# An acidic epitope around Lys136 of Endonuclease III

Lys136 is the only basic residue on the part of the target that this antibody faces. Around it lie five acidic residues, Glu81, Glu85, Asp137, Glu141 and Asp143, along with a few greasy ones, chiefly Leu82, Phe89 and Phe145. The target is Endonuclease III from Halanaerobium, possibly a single domain of it. The binder is an antibody Fv, a heavy and a light variable domain. Structures and outcomes alike are computed, each verdict on binding being a prediction drawn from a modelled interface, and none has been measured. Residues are numbered sequentially along each chain.

Target sequence: MKVYPNGGVYILKIKLEKAKSIEIGALGQNDFAAGYYFYAGTAQRNLEARIKRHYSSEKKLHWHIDYLLTQAELESDFVFELPSEGECFLAQTLKDNGGSMPIAGFGASDCSCSSHLIYFSLSRGKTVVEELLNNKDLAAEFDSF

Starting design, heavy then light: VH: EVQLVESGGGLVQPKGSLKLSCAASGFTFSDYSMNWVRQAPGKGLEWVARIRSKQLFYVTYYADSVKDRFTISRDDSQSMLYLQMNNLKTEDTAMYYCVRDSFDYWGQGTSVTVSS VL: DIQMTQSPASLSASVGETVTITCRASGNVYRPKAWFQQKQGKSPQLLVYNLYFLDDGVPSRFSGSGSGTQYSLKINSLQPEDFGSYYCQHKYENIITFGGGTKLEIK

Backbone model:
């Protein structure tokens, strides 16, 4: 059974097997390539409930991520004991390490980041987070749980 | 090659103030969160304060024992870490260490004695 | 409000023996775990980070282990240079906590 801290920042690892066009709430219809999508989010309290909601198939669609998760597989999650500011830090770190941000404004309404959804190919996305956590200096800044 | 050198310790009376400094070299200072850890004579380690890196917007955290009396700060342009200590108490007497996250590099410490 | 209990508080052992030092957190949560050695008159030094990994230059006779709320540092085949104080550390909700320490004496 996975144990969660009461609050922090998380990365959802999402797999899309086939390219799809998906309606993302107010962002409208967007084309998604097959690959891995990493979503950076935060819950500074009740984090476990937030993560469980993302895994649930029976929820009211509210956030951009909710629309994507109706069409793609939430494969796993990574949790970090970071303040809310860590959300953008993790998103940018993934971008700086080969990711792209295909949907401007995704999940980023309250920050200066361009997007909190980061894309990798199926091959690269399979291991990218684990590889970043092998870097002692980055792992220290992430405060991984 | 990583070096952390503390200074500013000394003898101070209760309710007095003191500012500690730590000069950092051998790494990109702005990329690292930094800590102060103290050790009273003959006692164990006590974490005091943490200031996050530039990419985490310099967010600060304090041990309850020093909250509202101590202020951690940094100057990335000079690669300096600071600890402003106000309203000092005898229980603040300790060796104060400058420590880089992930706690892999520690300075040699600067001694603070709070006594009448 | 996580409390750390480190045991034993002191330990006396002979060169060549194997010893184990234990830390227990008051809650059942997983956290980054580390161990530090401090020789008399010197700054602490990192031994183990992320529960299992030895820092650079740490001899392989040191090992970390544990699960849940309890974790341990094991020192195989004690050497004279291993005497000193040992501290566990963990982080919870951005608060860093050290154990009370173990003084290891070798004769």
């Amino acid at each position: 059974m996975k144990v969660y801290p009461n609050g922090g920042v998380y990365i959802l690892k999402i797999k899309l097997e086939k390219a799809k066009s998906i309606e993302i709430g107010a962002l409208g219809q967007n084309d998604f390539a097959a690959g891995y999508y990493f979503y950076a989010g935060t819950a500074q309290r009740n984090l476990e409930a937030r993560i469980k909601r993302h895994y649930s198939s029976e929820k009211k669609l509210h956030w951009h991520i909710d629309y994507l998760l109706t069409q793609a597989e939430l494969e796993s999650d990574f949790v970090f004991e970071l303040p809310s500011e860590g959300e953008c830090f993790l998103a940018q770190t993934l971008k700086d390490n080969g990711g792209s941000m295909p949907i401007a404004g995704f999940g980023a309404s309250d920050c200066s980041c361009s997007s909190h959804l980061i894309y990798f190919s199926l091959s690269r996305g399979k291991t990218v987070v684990e590889e970043l956590l092998n870097n002692k200096d980055l792992a220290a800044e992430f405060d991984s749980f | 090659e990583v070096q952390l050198v503390e200074s500013g310790g000394g003898l101070v009376q209760p309710k007095g103030s003191l500012k500690l400094s730590c000069a950092a070299s051998g790494f990109t200072f702005s990329d690292y969160s930094m800590n102060w850890v103290r050790q009273a004579p003959g006692k164990g380690l006590e974490w005091v304060a943490r200031i996050r890196s530039k990419q985490l917007f310099y967010v600060t955290y304090y041990a309850d024992s020093v909250k509202d009396r101590f202020t951690i700060s940094r100057d990335d342009s000079q690669s300096m870490l600071y600890l402003q200590m106000n309203n000092l108490k005898t229980e603040d007497t300790a060796m104060y260490y400058c420590v880089r996250d992930s706690f892999d590099y520690w300075g040699q410490g600067t001694s603070v004695t709070v006594s009448s | 409000d996580i409390q750390m209990t480190q045991s034993p508080a002191s330990l006396s052992a002979s060169v060549g023996e194997t010893v184990t030092i234990t830390c227990r957190a008051s809650g059942n949560v997983y956290r980054p775990k580390a161990w530090f050695q401090q020789k008399q008159g010197k700054s602490p030094q990192l031994l183990v980070y992320n529960l299992y990994f030895l820092d650079d230059g740490v001899p392989s006779r040191f090992s970390g282990s544990g699960s849940g709320t309890q974790y341990s540092l094991k020192i195989n085949s004690l050497q004279p240079e291993d005497f000193g104080s040992y501290y566990c550390q963990h982080k919870y909700e951005n608060i860093i906590t050290f154990g009370g320490g173990t003084k290891l004496e070798i004769k």

In the starting model, heavy Asp104 and light Asp55 both formed salt bridges with Lys136. Heavy Arg50, heavy Arg52 and light Lys91 did the same with Asp143. Heavy Ser33 and Ser53 hydrogen-bonded to Glu141, and heavy Leu56 sat against Leu82 and Phe89. The trials below ran in sequence, each compared with the baseline, meaning the best design up to that point.

## The light-chain third loop and its surroundings

Trial 1 made the mutation light Asn94Gly, in CDR-L3. It was predicted to stabilize the complex, and it became the baseline. Asn94 had only grazed Glu81 and Asp143 of the target, and Gly94 kept just a loose approach to Asp143. Little was therefore lost with the side chain, but these contacts do not explain why the prediction improved.

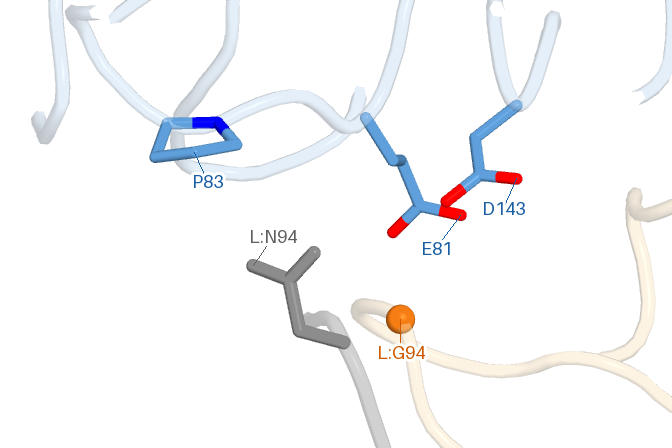
Close-up of light Asn94Gly, with the old side chain in gray, the new one in orange and target residues Glu81, Pro83 and Asp143 in blue. In every panel, a dashed line is a polar contact in that particular model; the text counts only contacts that most of the models share.

Trial 2 combined light Tyr49Trp, in the framework beside CDR-L2, with light Glu93Thr in CDR-L3. The pair was predicted to leave stability about the same, so the baseline stood. Tyr49 had lain against Lys136, and the larger Trp49 reached Asn134 and Asn135 as well. Glu93 had sat near the like-charged Glu81, whereas Thr93 rested on the target's Pro5. The whole pose shifted, however. Heavy Ser33 and Ser53 lost their hydrogen bonds to Glu141, while heavy Gln55 gained one to the same residue. Gains and losses may simply have offset each other, and the trial cannot separate the two mutations.

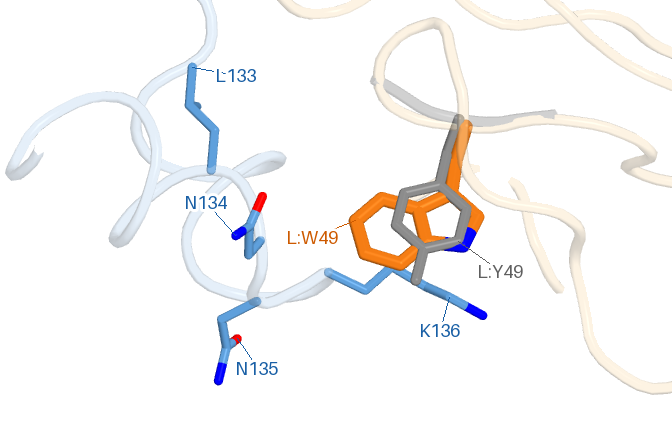
Close-up of light Tyr49Trp, the old binder laid onto the new pose, with target residues Leu133, Asn134, Asn135 and Lys136.

Trial 3 paired heavy Leu56Trp, in CDR-H2, with light Gly94Tyr, at the position changed in trial 1. Together they were predicted to destabilize the complex strongly, and neither was kept. Trp56 held the old contacts with Leu82 and Phe89 and added Leu90, Glu141 and Phe142, while Tyr94 settled on Glu81. Yet the pose moved. Heavy Ser33 lost its backbone hydrogen bond to Glu141, heavy Ser53 lost its own bond to that residue, and light Arg31 came away from Phe145. A plausible inference is that two bulky aromatic side chains cost more in fit than their added contacts returned. Which of them did the greater harm remains unknown.

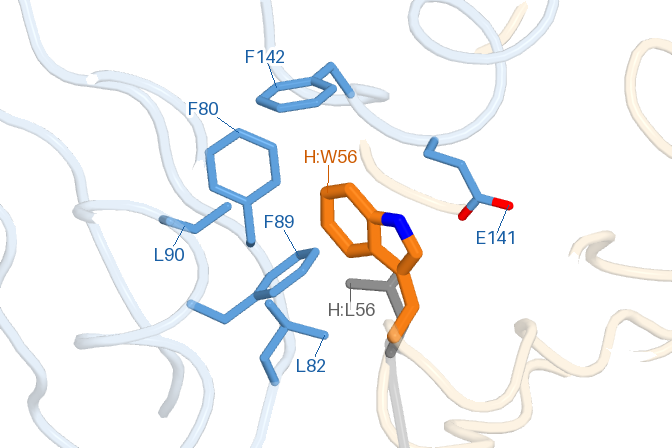
Close-up of heavy Leu56Trp, the old binder laid onto the new pose, with target residues Phe80, Leu82, Phe89, Leu90, Glu141 and Phe142.

## Lys136 and its neighbor Asp137

Trial 4 tested heavy Ser102Pro, in CDR-H3. Stability was predicted to be essentially unchanged, and the baseline kept its serine. Ser102 had rested against Lys136. Pro102 did so too, and also touched Ala140. The extra contact was small and nonpolar, which may be why it made no visible difference.

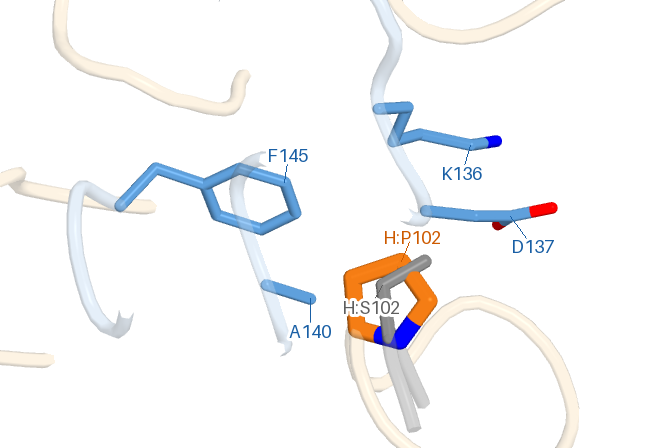
Close-up of heavy Ser102Pro, with target residues Lys136, Asp137, Ala140 and Phe145.

Trial 5 introduced light Asp55Arg, in CDR-L2. This mutation was predicted to destabilize the complex and was dropped. Asp55 had formed a salt bridge with the target's Lys136, but Arg55 made no lasting contact with the target at all. In the new model heavy Arg100 also stood close to Lys136, positive beside positive. The likely reason is charge: an acid that paired with the lysine was replaced by a base that could not.

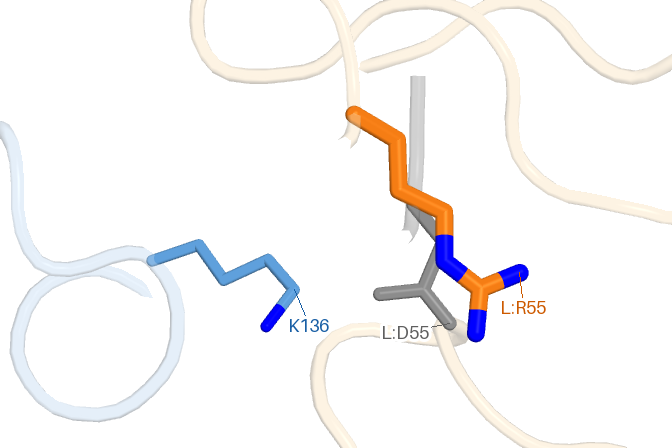
Close-up of light Asp55Arg, with target residue Lys136.

Trial 6 changed heavy Tyr32His, in CDR-H1. It was predicted to be neutral, and Tyr32 stayed in the baseline. The tyrosine had both hydrogen-bonded to Asp137 and lain against it, and His32 preserved only the second contact. Heavy Asp101 also came near the like-charged Asp143. The predicted indifference suggests that the hydrogen bond from Tyr32 contributed little overall.

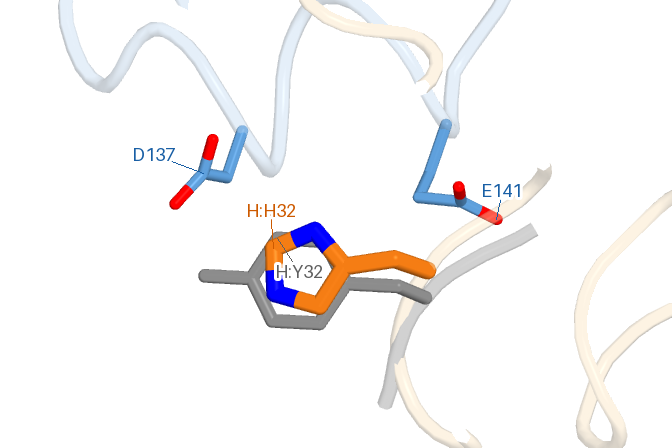
Close-up of heavy Tyr32His, with target residues Asp137 and Glu141.

## From Glu85 and Phe145 to Glu141 and Val3

Trial 7 joined heavy Phe57Ala, in CDR-H2, to light Arg31Lys, in CDR-L1. The pair was predicted to stabilize the complex, and both mutations entered the baseline. Phe57 had leaned on Glu85, and the much smaller Ala57 still did. Arg31 had formed a salt bridge with Glu81 and covered part of Phe145, whereas Lys31 came only loosely near Ser144 and Phe145. On contacts alone the light-chain change looks like a loss. One possible reason for the gain is that a large aromatic ring was poorly matched to charged Glu85, but the trial does not isolate either mutation.

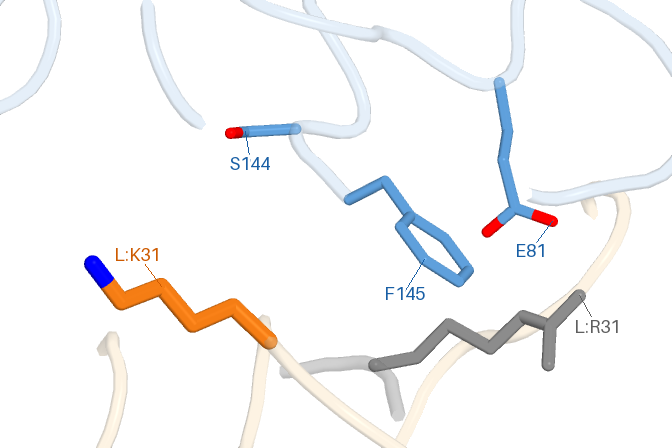
Close-up of light Arg31Lys, with target residues Glu81, Ser144 and Phe145.

Trial 8 brought back heavy Tyr32His, this time with heavy Asp101Gly in CDR-H3. The combination was predicted to stabilize the complex, and both became part of the baseline. His32 again kept its contact with Asp137 but not the hydrogen bond. Asp101 had rested on Ala140 with its negative charge close to Glu141, and Gly101 only skimmed the two. Elsewhere, heavy Arg52 exchanged its bonds with Glu141 for a hydrogen bond to the backbone of Glu81 and a contact with Pro83. Heavy Ser53 lost its hydrogen bond to Glu141, and light Lys91 gained one to the backbone of Ala140.

Tyr32His alone had been predicted neutral in trial 6, although on an earlier baseline. That points toward Asp101Gly, or the two together, as the source of the gain. Removing a negative charge from beside Glu141 is a reasonable explanation, though not a proven one.

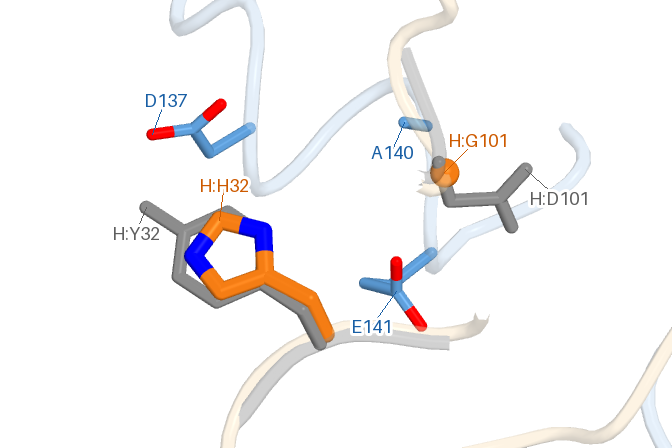
Close-up of heavy Tyr32His and Asp101Gly, with target residues Asp137, Ala140 and Glu141.

Trial 9 made light Asn28Ser, in CDR-L1. The complex was predicted to be neither stabilized nor destabilized, and the baseline was retained. Asn28 had come only lightly against Val3 of the target, and Ser28 had no stable contact. With so little interaction at stake, a flat result is unsurprising.

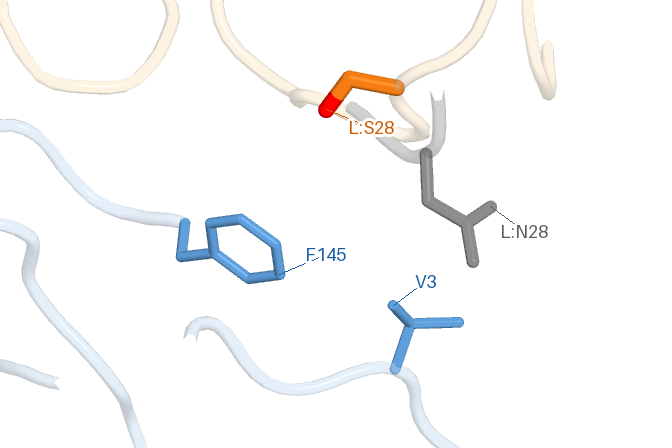
Close-up of light Asn28Ser, with target residues Val3 and Phe145.

## Heavy-chain contacts with Lys136 and Glu141

Trial 10 replaced an acid in CDR-H3 through heavy Asp104Phe. The mutation was predicted to destabilize the complex, and the baseline kept Asp104. That residue had made a salt bridge with Lys136 while also lying near the like-charged Asp137. Phe104 still covered Lys136 but could not pair with its charge. Light Asp56 formed a new salt bridge with the lysine, and light Lys33 a hydrogen bond to the backbone of Ser144, yet the prediction still fell. The loss of a charged partner for Lys136 is the simplest inference.

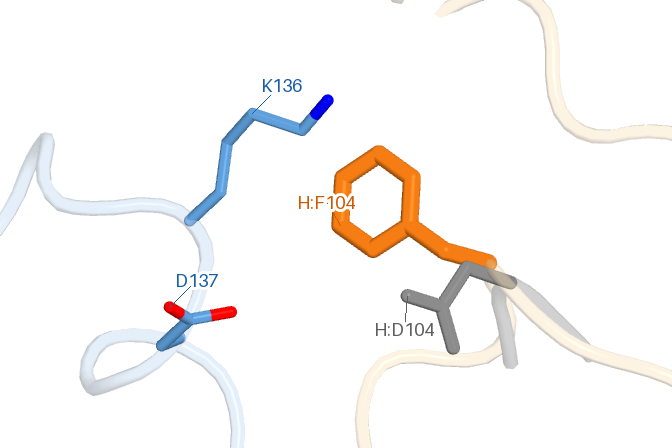
Close-up of heavy Asp104Phe, with target residues Lys136 and Asp137.

Trial 11 combined heavy Ser33Leu, in CDR-H1, with light Lys31Met, in CDR-L1. Together they were predicted to destabilize the complex, and neither was adopted. Ser33 had bonded to Glu141 through both its backbone and its side chain. Leu33 retained the backbone hydrogen bond and lay against Ala140 and Glu141, but its side chain could form no such bond. Met31 gained a contact with Phe145, where Lys31 had made no steady one. Light Lys91 meanwhile lost its hydrogen bond to the backbone of Ala140. Greasy side chains probably suit this acidic surface less well than polar ones, though the two mutations cannot be judged apart.

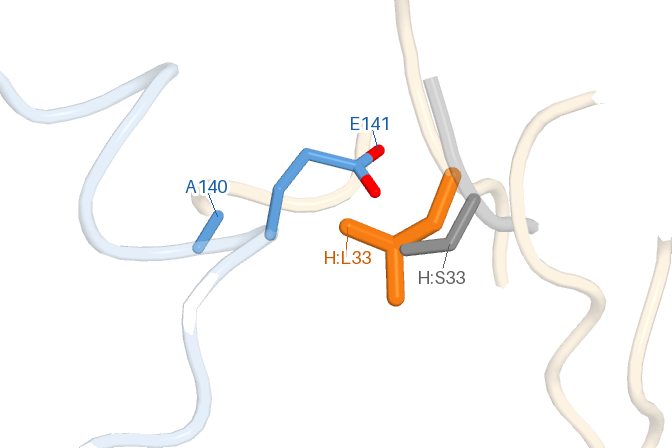
Close-up of heavy Ser33Leu, with target residues Ala140 and Glu141.

Trial 12 paired heavy Asp104Glu with light Tyr30Arg, the latter in CDR-L1. No real change in stability was predicted, so the baseline remained. Glu104 preserved both the salt bridge and the contact with Lys136, and Arg30 lay against Phe145 as Tyr30 had. Because the main interactions at both positions survived, a neutral prediction is easy to accept, although opposing effects could be hidden within the pair.

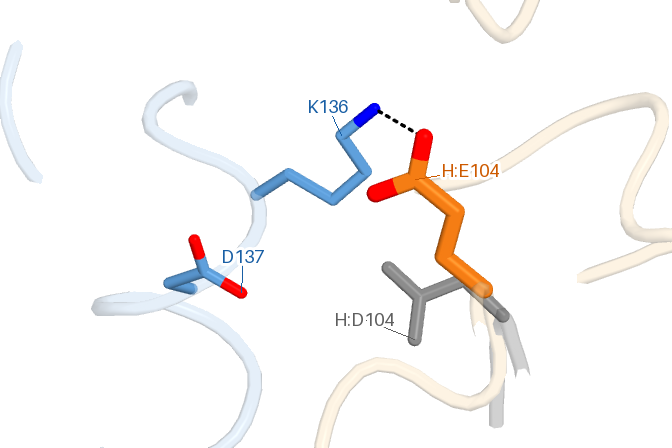
Close-up of heavy Asp104Glu, with target residues Lys136 and Asp137.

## The light chain beside Phe145, Glu81 and Ser144

Trial 13 made light Tyr92Asn, in CDR-L3. Predicted stability held level, and Tyr92 was kept. The tyrosine had rested on Phe145 of the target, while Asn92 made only a faint approach to Glu81. The aromatic contact at this position therefore seems to have been worth little in the model.

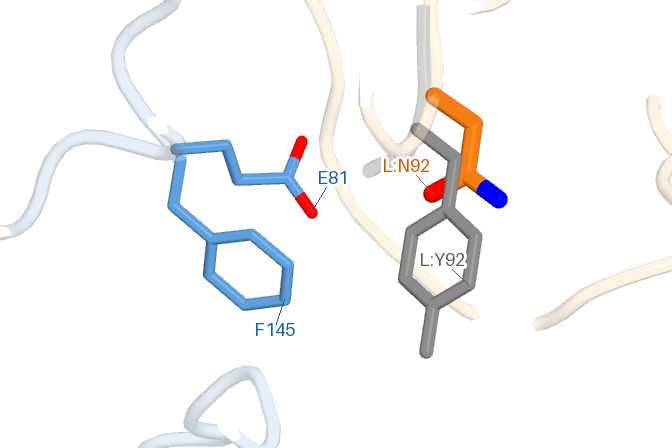
Close-up of light Tyr92Asn, with target residues Glu81 and Phe145.

Trial 14 returned to CDR-L1 with light Tyr30Ser. The mutation was predicted to stabilize the complex, and Ser30 joined the baseline. Tyr30 had lain against Phe145, and Ser30 instead hydrogen-bonded to Glu81. Light Lys31 now covered Phe145 and formed a backbone-to-backbone hydrogen bond with Ser144. Heavy Arg52 gained a hydrogen bond to the backbone of Glu141 but left Pro83. A small polar residue beside an acidic one offers a sensible explanation for the improvement.

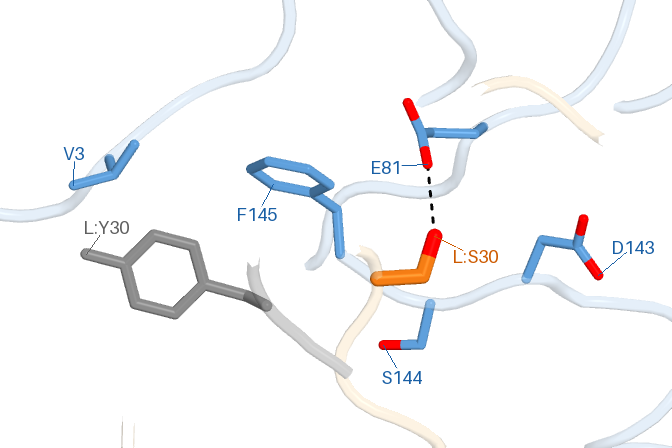
Close-up of light Tyr30Ser, with target residues Val3, Glu81, Asp143, Ser144 and Phe145.

Trial 15 put light Ser30Ile together with light Pro32Leu, both in CDR-L1. They were predicted to destabilize the complex, and the baseline was left as it was. Ser30 had hydrogen-bonded to Glu81 and Pro32 had touched Ser144, but neither Ile30 nor Leu32 kept a steady contact with the target. Light Lys31 lost its backbone bond with Ser144, and heavy Arg52 lost its hydrogen bond to the backbone of Glu141. Ile30 cannot replace the side-chain hydrogen bond of Ser30, which probably contributed, but the share due to each mutation is unresolved.

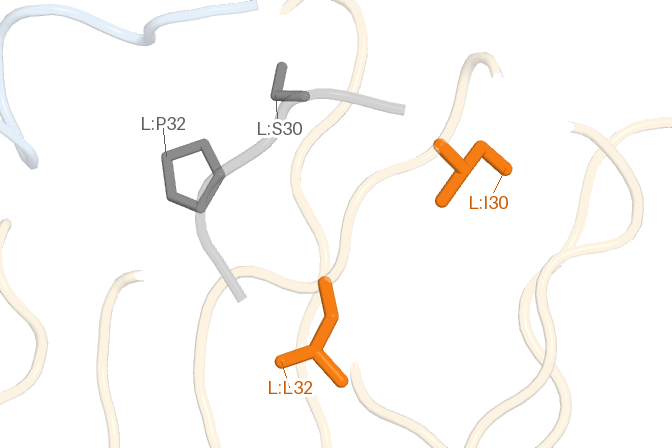
Close-up of light Ser30Ile and Pro32Leu, the old binder laid onto the new pose, with no target residue near enough to be drawn.

## The final complex

The best design was the baseline set in trial 14. It carried heavy Tyr32His, Phe57Ala and Asp101Gly with light Tyr30Ser, Arg31Lys and Asn94Gly, and its complex was predicted to be far more stable than the starting one.

Final design, heavy then light: VH: EVQLVESGGGLVQPKGSLKLSCAASGFTFSDHSMNWVRQAPGKGLEWVARIRSKQLAYVTYYADSVKDRFTISRDDSQSMLYLQMNNLKTEDTAMYYCVRGSFDYWGQGTSVTVSS VL: DIQMTQSPASLSASVGETVTITCRASGNVSKPKAWFQQKQGKSPQLLVYNLYFLDDGVPSRFSGSGSGTQYSLKINSLQPEDFGSYYCQHKYEGIITFGGGTKLEIK

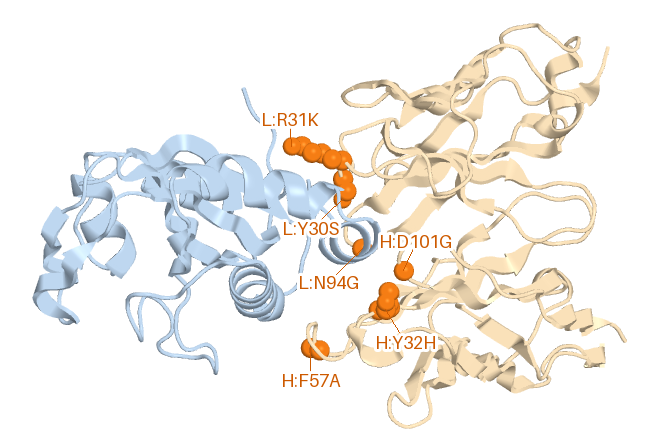
The whole final complex, target in pale blue and binder in pale orange, with the side chains that differ from the start as orange spheres.

## What this target wants from a binder

The predictions favor matching charge to charge. Lys136 needs acids, supplied here by heavy Asp104 and light Asp55. Arginine at light 55 and phenylalanine at heavy 104 were each predicted to be harmful, while glutamate at heavy 104 appeared tolerable, though it was tested only alongside another mutation.

The surrounding acids call for basic and polar side chains. Heavy Arg50, heavy Arg52 and light Lys91 filled the basic role against Asp143 in the final model, although none of them was mutated. Heavy Ser33 served Glu141 and light Ser30 served Glu81. Greasy replacements at those two serines fared badly, but always with a second mutation present. An acid at heavy 101, facing Glu141, is probably best avoided.

Bulk deserves caution. Leucine at heavy 56 suited Leu82 and Phe89, and tryptophan there, combined with tyrosine at light 94, gave the worst prediction of all. Small residues at heavy 57 and light 94 accompanied gains. Heavy 102, light 28 and light 92 tolerated the single changes tried, so they look like freer positions, while heavy 50, heavy 52, heavy 104, light 55 and light 91 are the ones to protect first.